User: The target is an interleukin from the fish Seriola, possibly just one domain of it: MEKFIWVAFWTVTLFTCLQANPIPIKESSIDLILNEVSCPSNSTFYTPPITTVGCIAAALECVMEELKGTAQEECEDPNARIEETVEFLEIQIQKLNITHASTNRSECDCETWSETPLSEFLKGTKFLLESYNLRNA

The starting design is a 65-residue minibinder: NPPGSPEYRREMREELIRILKRNIFRASRLIARLIRNGASIPAIISAIMLRITLMEMLEEAEAQD

This is the structural model for those sequences.
């Protein structure tokens, strides 16, 4: 009896540790920001290139900081969708930092990225998240 | 608004102020990250000097209001 419980416990634990943990993009408010938030046309955001999938936690931290700074300061967000997306990203970054050892690469520094308007920034972020999920499926 | 009008000049100043504030915030985040990551002293000083320069430009731009 005790051996079966112990084996079942370690089997479940090992299985959950080996499972890829997809980012639940549908629970983000990214699509709601696209529909409901308006920014000046000259507001620009560091936009993560797809090559940052290898340092996703660092890339999402920079995305979150652009939302907390530029988007919160310059855009109109009547339904607080930016704040919802920031909270979502905080949770995902914490989870990713548990499972990923990051190395310092220049492509992970958002100061080197292209800057785009809000729509392209959000679509680029969403594409990055989708690419991460596909790579780790 | 036509170039030279008071309205055009006000709009250009507001855009400049917005750009300066954005980059001051970005510089602050860069400084914090460089310190956290153990970057070289010259790199950290360069980021601090950038932020100081942006703050001086912002102060001048706001003084014209």
């Amino acid at each position: 009896m005790e051996k079966f419980i112990w084996v079942a416990f370690w089997t479940v634990t090992l299985f959950t540790c080996l499972q890829a943990n997809p980012i639940p993009i549908k629970e983000s408010s990214i699509d709601l920001i696209l529909n409901e938030v308006s920014c000046p046309s000259n507001s620009t955001f560091y936009t993560p290139p797809i090559t940052t999938v290898g340092c996703i936690a660092a890339a999402l931290e920079c995305v979150m900081e652009e939302l907390k700074g530029t988007a919160q300061e310059e855009c109109e967000d009547p339904n607080a969708r930016i704040e919802e997306t920031v909270e979502f990203l905080e949770i995902q970054i914490q989870k990713l930092n548990i499972t990923h050892a990051s190395t310092n690469r220049s492509e992970c520094d958002c100061e080197t990225w292209s800057e785009t308007p809000l729509s392209e920034f959000l679509k680029g972020t969403k594409f990055l998240l989708e690419s991460y999920n596909l790579r780790n499926a | 608004n036509p170039p030279g009008s008071p309205e055009y000049r006000r709009e250009m100043r507001e855009e400049l102020i917005r750009i300066l504030k954005r980059n001051i915030f970005r510089a602050s985040r860069l400084i914090a990250r460089l310190i956290r990551n153990g970057a070289s002293i010259p790199a950290i000083i360069s980021a601090i000097m950038l932020r100081i320069t942006l703050m001086e430009m912002l102060e001048e731009a706001e003084a014209q209001d």

Where do they meet?

Advisor: The binder's first helix lies across the target's helical residues Glu61, Glu65, Glu66, Gly69, Thr70, Glu74 and Glu111, and reaches loop residues Asn42, Thr44, Tyr46 and Glu115. All structures and affinity changes here are computed by a model, not measured. Each mutant is built on and compared with the incumbent, the best design so far.

User: Binder Arg18 hydrogen-bonds to target Asn42 and rests against Glu74, while binder Leu30 lies against target Glu111. What does Arg18Lys + Leu30Glu do?

Advisor: Predicted affinity decreases sharply, and no reliable pose emerges. The new Glu30 may repel target Glu111, though the shorter lysine could also contribute.

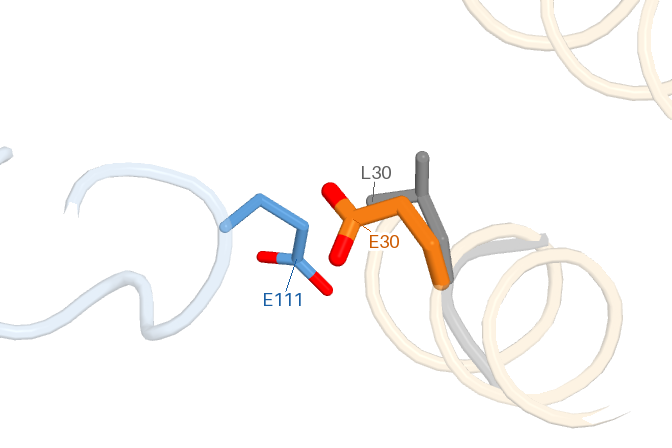
Leu30Glu near target Glu111, overlaid on the earlier pose, with the old side chain gray, the new one orange and target residues blue. Throughout, dashed lines are the polar contacts of just the one model drawn; only those that persist from model to model count as bonds in the text.

User: How about Glu15Asp + Arg22Asp + Phe25Asp? Glu15 hydrogen-bonds to target Asn42, and Phe25 covers target Gly69. Arg22 bonds to the target's Asn42 backbone, touches Thr70 and forms a salt bridge with Glu74.

Advisor: There is a large decrease in predicted affinity, with no trustworthy placement. Losing a salt bridge while adding carboxylates opposite an acidic surface is the likely cause, but the replacements cannot be separated.

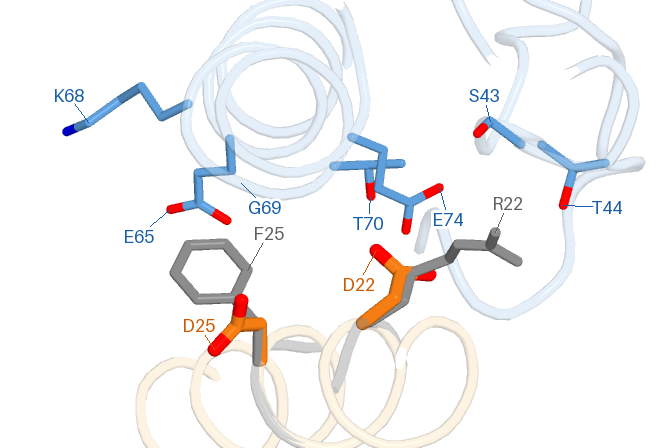
Arg22Asp and Phe25Asp overlaid on the earlier pose, near target Gly69, Thr70 and Glu74.

User: And Glu15Ala + Leu30Phe, at the positions touching target Asn42 and Glu111?

Advisor: Predicted affinity is essentially unchanged, so the incumbent stays. Ala15 only grazes target Asn42, and Phe30 lies against Glu111 as leucine did. The Glu15 hydrogen bond seems dispensable, unless the two effects cancel.

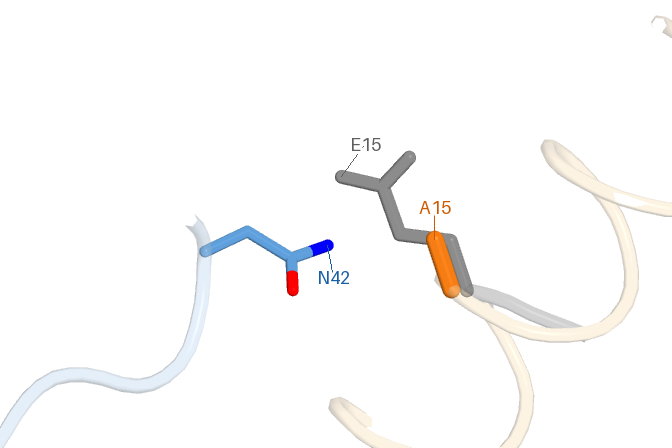
Glu15Ala beside target Asn42.

User: Arg26 bonds to the target's Thr44 backbone, lies against Tyr46 and pairs with Glu66 and Glu115. What happens with Arg26Asn?

Advisor: This replacement alone decreases predicted affinity greatly and leaves the pose uncertain. Asparagine is short and neutral, so it presumably cannot span those partners or balance two carboxylates.

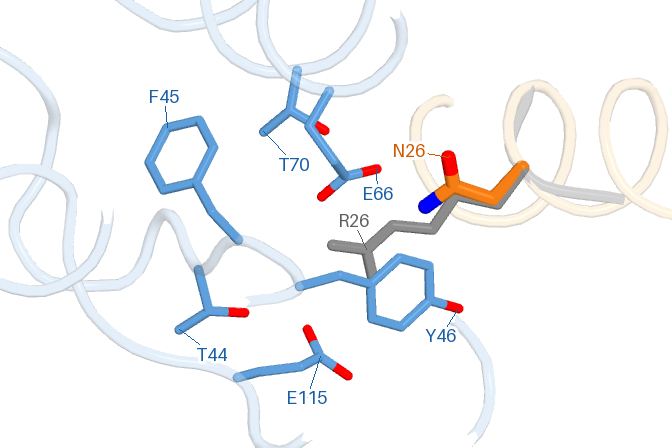
Arg26Asn overlaid on the earlier pose, near target Thr44, Tyr46, Glu66 and Glu115.

User: What about Arg33Ala + Asn37Arg? Arg33 forms a salt bridge with target Glu111, and Asn37 just brushes target Asn104.

Advisor: Predicted affinity decreases steeply, without a dependable pose. Net charge is preserved, which suggests that the arginine's location matters, though either replacement could be responsible.

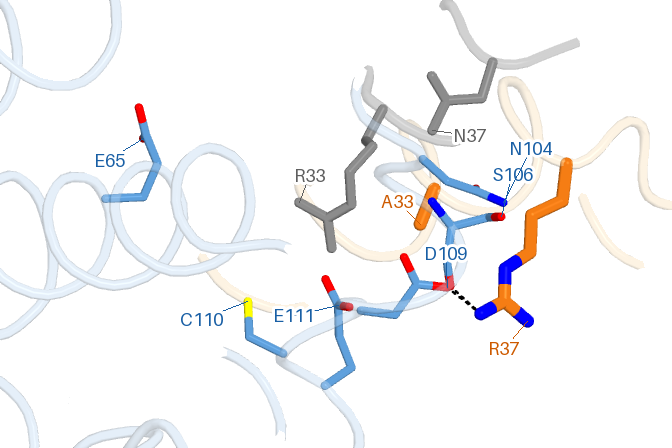
Arg33Ala and Asn37Arg near target Glu65, Asn104 and Glu111.

User: How does Leu30Ile fare, where leucine touches target Glu111?

Advisor: Predicted affinity decreases, and the model cannot place the binder with confidence. The contacts offer no explanation. Isoleucine branches close to the backbone and may suit this helix less well.

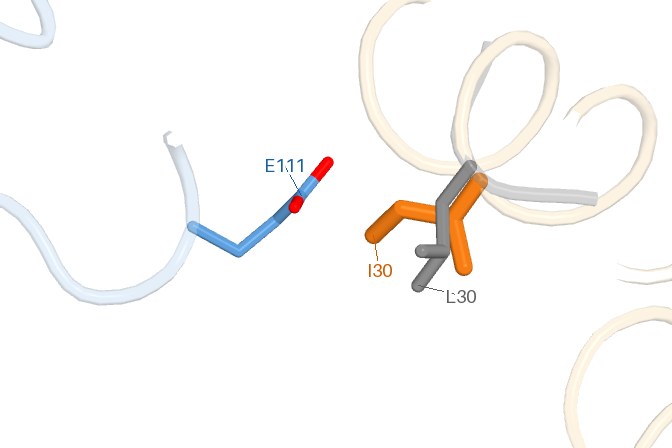
Leu30Ile beside target Glu111.

User: Phe25 sits over target Gly69. What does Phe25Arg do?

Advisor: It increases predicted affinity and becomes the incumbent. Arg25 still covers target Gly69, and now also lies against Glu73 and forms a salt bridge with Glu74. Its long chain apparently preserves the packing while bringing a positive charge to the nearby acids.

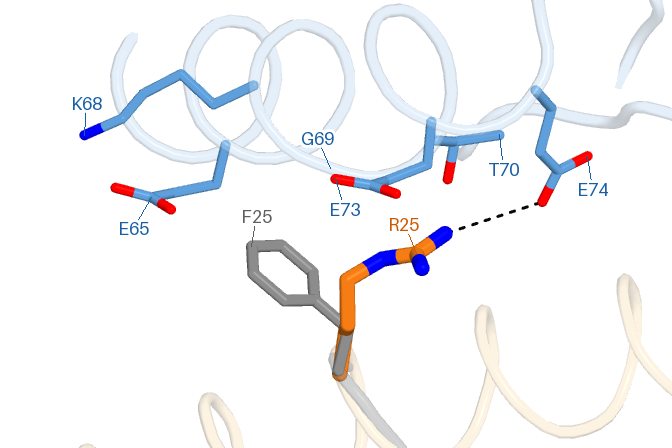
Phe25Arg among target Gly69, Glu73 and Glu74.

User: What about Arg18Met + Asn23Gln + Pro42Ala? Arg18 now lies against target Pro40 and Glu74. Binder Asn23 and Pro42, the latter in the second helix, have no lasting target contact.

Advisor: Predicted affinity increases, and all three carry forward. Met18 keeps only the Glu74 contact, the other two stay clear of the target, and binder Arg33 loses a contact with target Asp109. The contacts do not explain the gain, but position 18 appears not to need a charge.

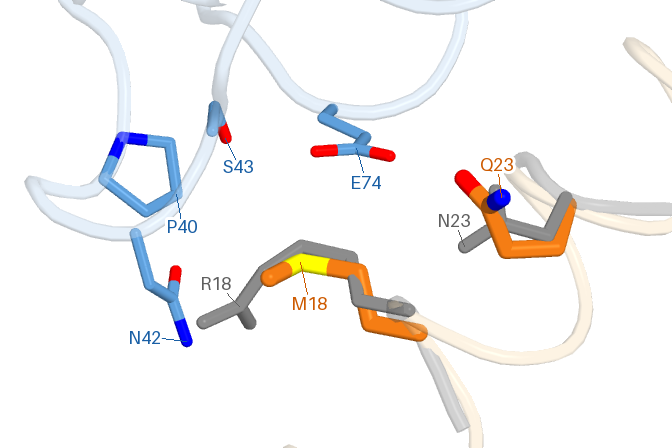
Arg18Met and Asn23Gln, with target Pro40, Asn42 and Glu74.

User: And Leu30Lys, with leucine still against target Glu111?

Advisor: Predicted affinity holds about level, and the incumbent keeps leucine. Lys30 touches target Glu111 without forming a salt bridge, so it may simply be standing in for leucine's packing.

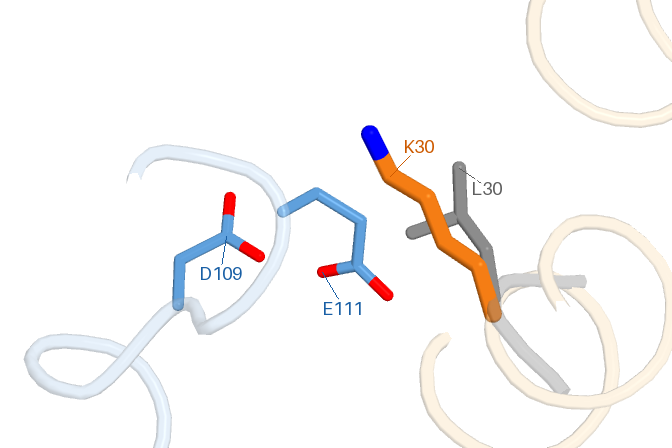
Leu30Lys near target Asp109 and Glu111.

User: What of Arg29Tyr + Leu30Lys + Ile45Thr? Arg29 lies against target Glu65, bonds to its backbone and pairs with both it and Glu66. Leu30 touches target Glu111, and Ile45, in the second helix, has no regular target partner.

Advisor: An increase in predicted affinity makes this the incumbent. Tyr29 keeps only the packing on target Glu65, Lys30 now forms a salt bridge with Glu111, and Thr45 stays off the interface. Binder Arg22 gains a hydrogen bond to target Thr44 and Arg33 pairs with target Glu65, while Glu15 lets go of target Asn42. Since Leu30Lys alone changes little, the gain probably needs at least one of the other replacements.

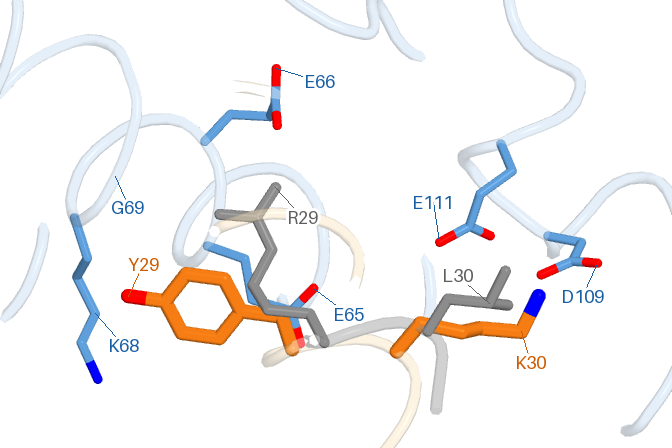
Arg29Tyr and Leu30Lys near target Glu65, Glu66 and Glu111.

User: Neither Leu16 nor Ala32 touches the target consistently. What does Leu16Arg + Ala32Gly do?

Advisor: Predicted affinity increases, and both join the incumbent. Neither new residue makes a lasting contact, but binder Glu15 regains its bond and packing with target Asn42, and Arg36 adds a salt bridge to target Glu65. Any effect seems indirect, perhaps through helix positioning or overall charge.

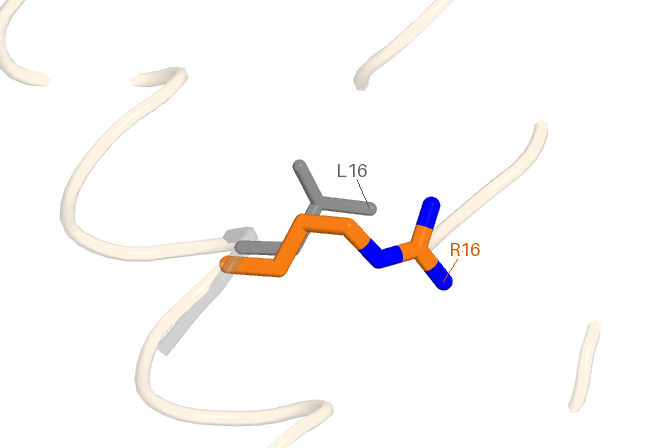
Leu16Arg, with no target residue close enough to be drawn.

User: Arg22 now engages the target's Asn42 backbone, Thr44, Thr70 and Glu74. How does Arg22Asn fare?

Advisor: Predicted affinity decreases by a wide margin. Asn22 touches and hydrogen-bonds to target Thr70, but the loop bonds and the Glu74 salt bridge vanish, and binder Glu15 loses its packing on target Asn42. A short amide seems unable to link the target's loop and helix as arginine does.

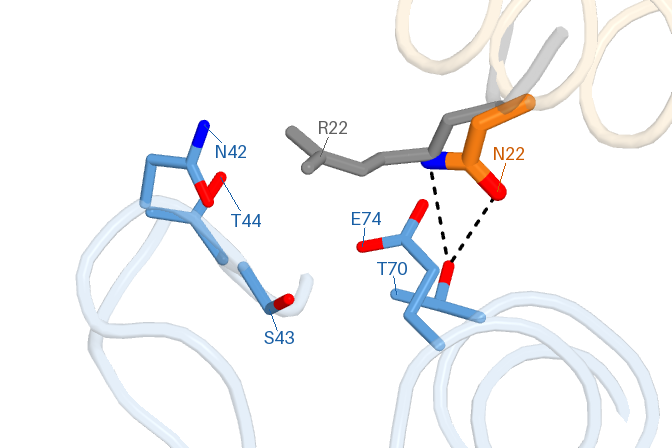
Arg22Asn among target Asn42, Thr44, Thr70 and Glu74.

User: What about Met18Thr + Tyr29Asp + Arg33Tyr? Met18 touches target Asn42 and Glu74, and Tyr29 touches target Glu65. Arg33 lies against target Glu61 and Glu65 and pairs with Glu65 and Glu111.

Advisor: The decrease in predicted affinity is large. Thr18 retains only target Glu74. Asp29 hydrogen-bonds to target Tyr46 but sits close to the like charge of Glu111, and Tyr33 lies against target Asp109, Glu111 and Thr112 without salt bridges. Binder Arg36 also loses its pairing with target Glu65. Repulsion and lost charge pairs probably combine.

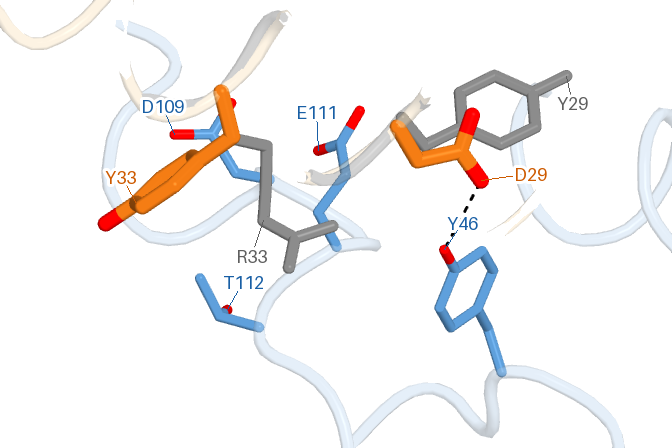
Arg33Tyr and Tyr29Asp near target Tyr46, Asp109, Glu111 and Thr112, with the old binder overlaid on the new pose.

User: And Met18Gln + Arg33Tyr, starting from those same contacts?

Advisor: Predicted affinity again decreases heavily. Gln18 hydrogen-bonds to target Asn42 and still touches Glu74, while Tyr33 trades its salt bridges for a hydrogen bond to target Asn104. Binder Arg22 loses target Thr44, and Arg36 loses target Glu65. Every mutant lacking Arg33 fares poorly, which points to that residue, although none isolates it.

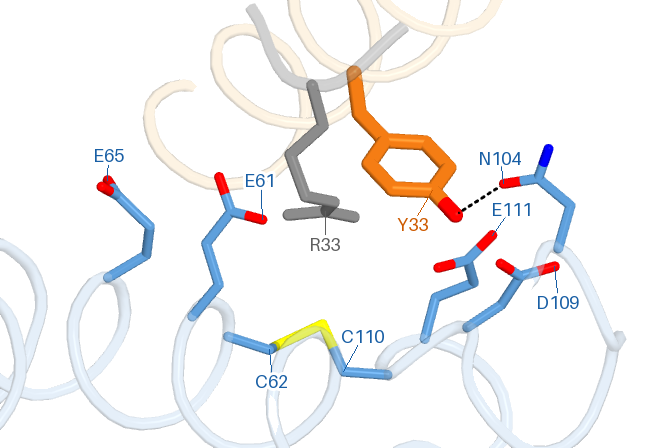
Arg33Tyr near target Glu61, Glu65, Asn104 and Glu111.

User: What does Met18Val + Gln23Ala + Arg26Ala do? Met18 touches target Asn42 and Glu74, Gln23 skims target Tyr46, and Arg26 holds target Thr44, Tyr46, Glu66 and Glu115.

Advisor: It decreases predicted affinity sharply, and no convincing pose remains. Given the Arg26Asn result, losing that arginine could be enough, though the other replacements may add to it.

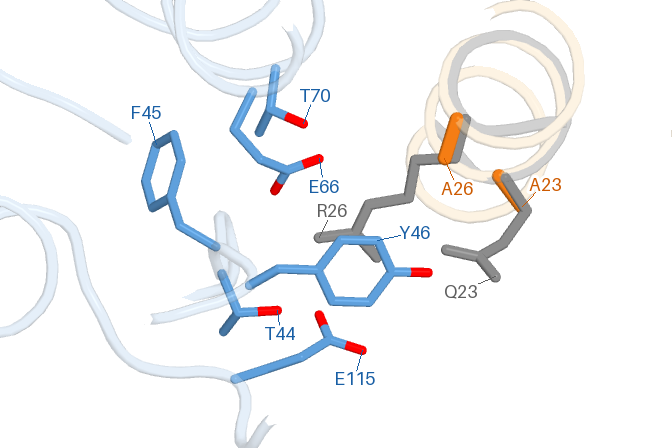
Arg26Ala and Gln23Ala overlaid on the earlier pose, near target Thr44, Tyr46, Glu66 and Glu115.

User: How about Arg22Glu, where arginine links target Asn42 and Thr44 with Thr70 and Glu74?

Advisor: Predicted affinity decreases greatly, and the placement becomes unreliable. Glutamate cannot donate arginine's hydrogen bonds and would be expected to repel target Glu74. Neutral asparagine also does badly here, so repulsion is probably only part of the cost.

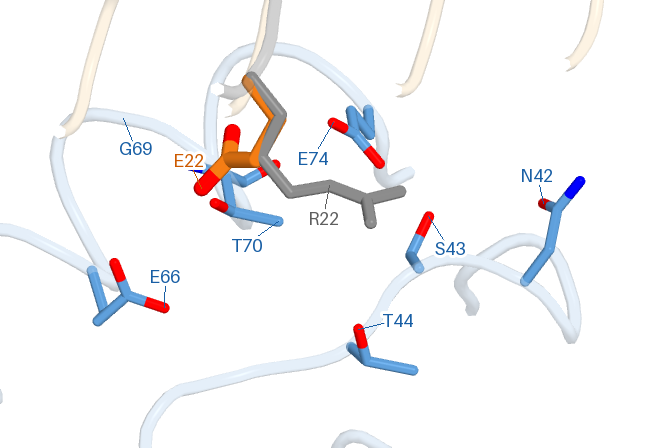
Arg22Glu overlaid on the earlier pose, near target Asn42, Thr44, Thr70 and Glu74.

User: Which design is best overall?

Advisor: The one carrying Leu16Arg + Arg18Met + Asn23Gln + Phe25Arg + Arg29Tyr + Leu30Lys + Ala32Gly + Pro42Ala + Ile45Thr: NPPGSPEYRREMREERIMILKRQIRRASYKIGRLIRNGASIAAITSAIMLRITLMEMLEEAEAQD

Its predicted affinity is far above that of the starting design, and its interface is modelled with confidence.

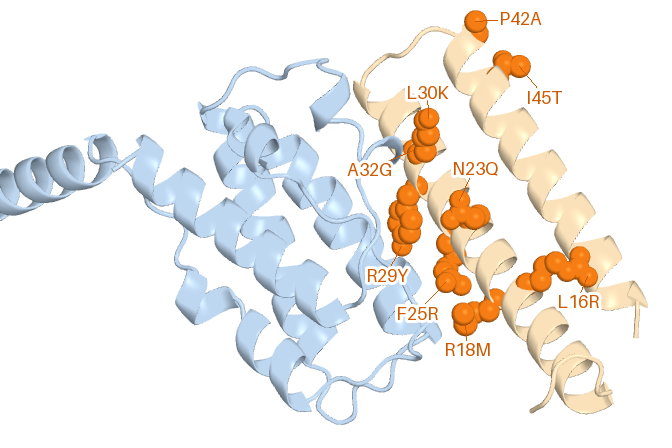
The final complex, with the target pale blue, the binder pale orange and side chains that differ from the start as orange spheres.

User: So what does this target want from a binder?

Advisor: The predictions favor a helix that presents long, positive side chains to the target's glutamates. The clearest cases are binder Arg22, linking the target's Asn42 and Thr44 to Glu74, Arg26, reaching Thr44, Tyr46, Glu66 and Glu115, and Arg25, covering Gly69 while pairing with Glu74. Arg33, between target Glu65 and Glu111, looks important on less direct evidence. Arg36 pairs with target Glu61 and Glu65, but no mutant tests it.

Elsewhere, packing seems sufficient. Binder Met18 rests on target Asn42 and Glu74, and Tyr29 on target Glu65. Position 30 accepts leucine, lysine and apparently phenylalanine against target Glu111, and the Glu15 hydrogen bond looks optional.

The predictions disfavor short replacements for Arg22 or Arg26, and isoleucine at 30. They also argue against acidic residues at 22, 25, 29 and 30, though only at 22 is an acid tested alone.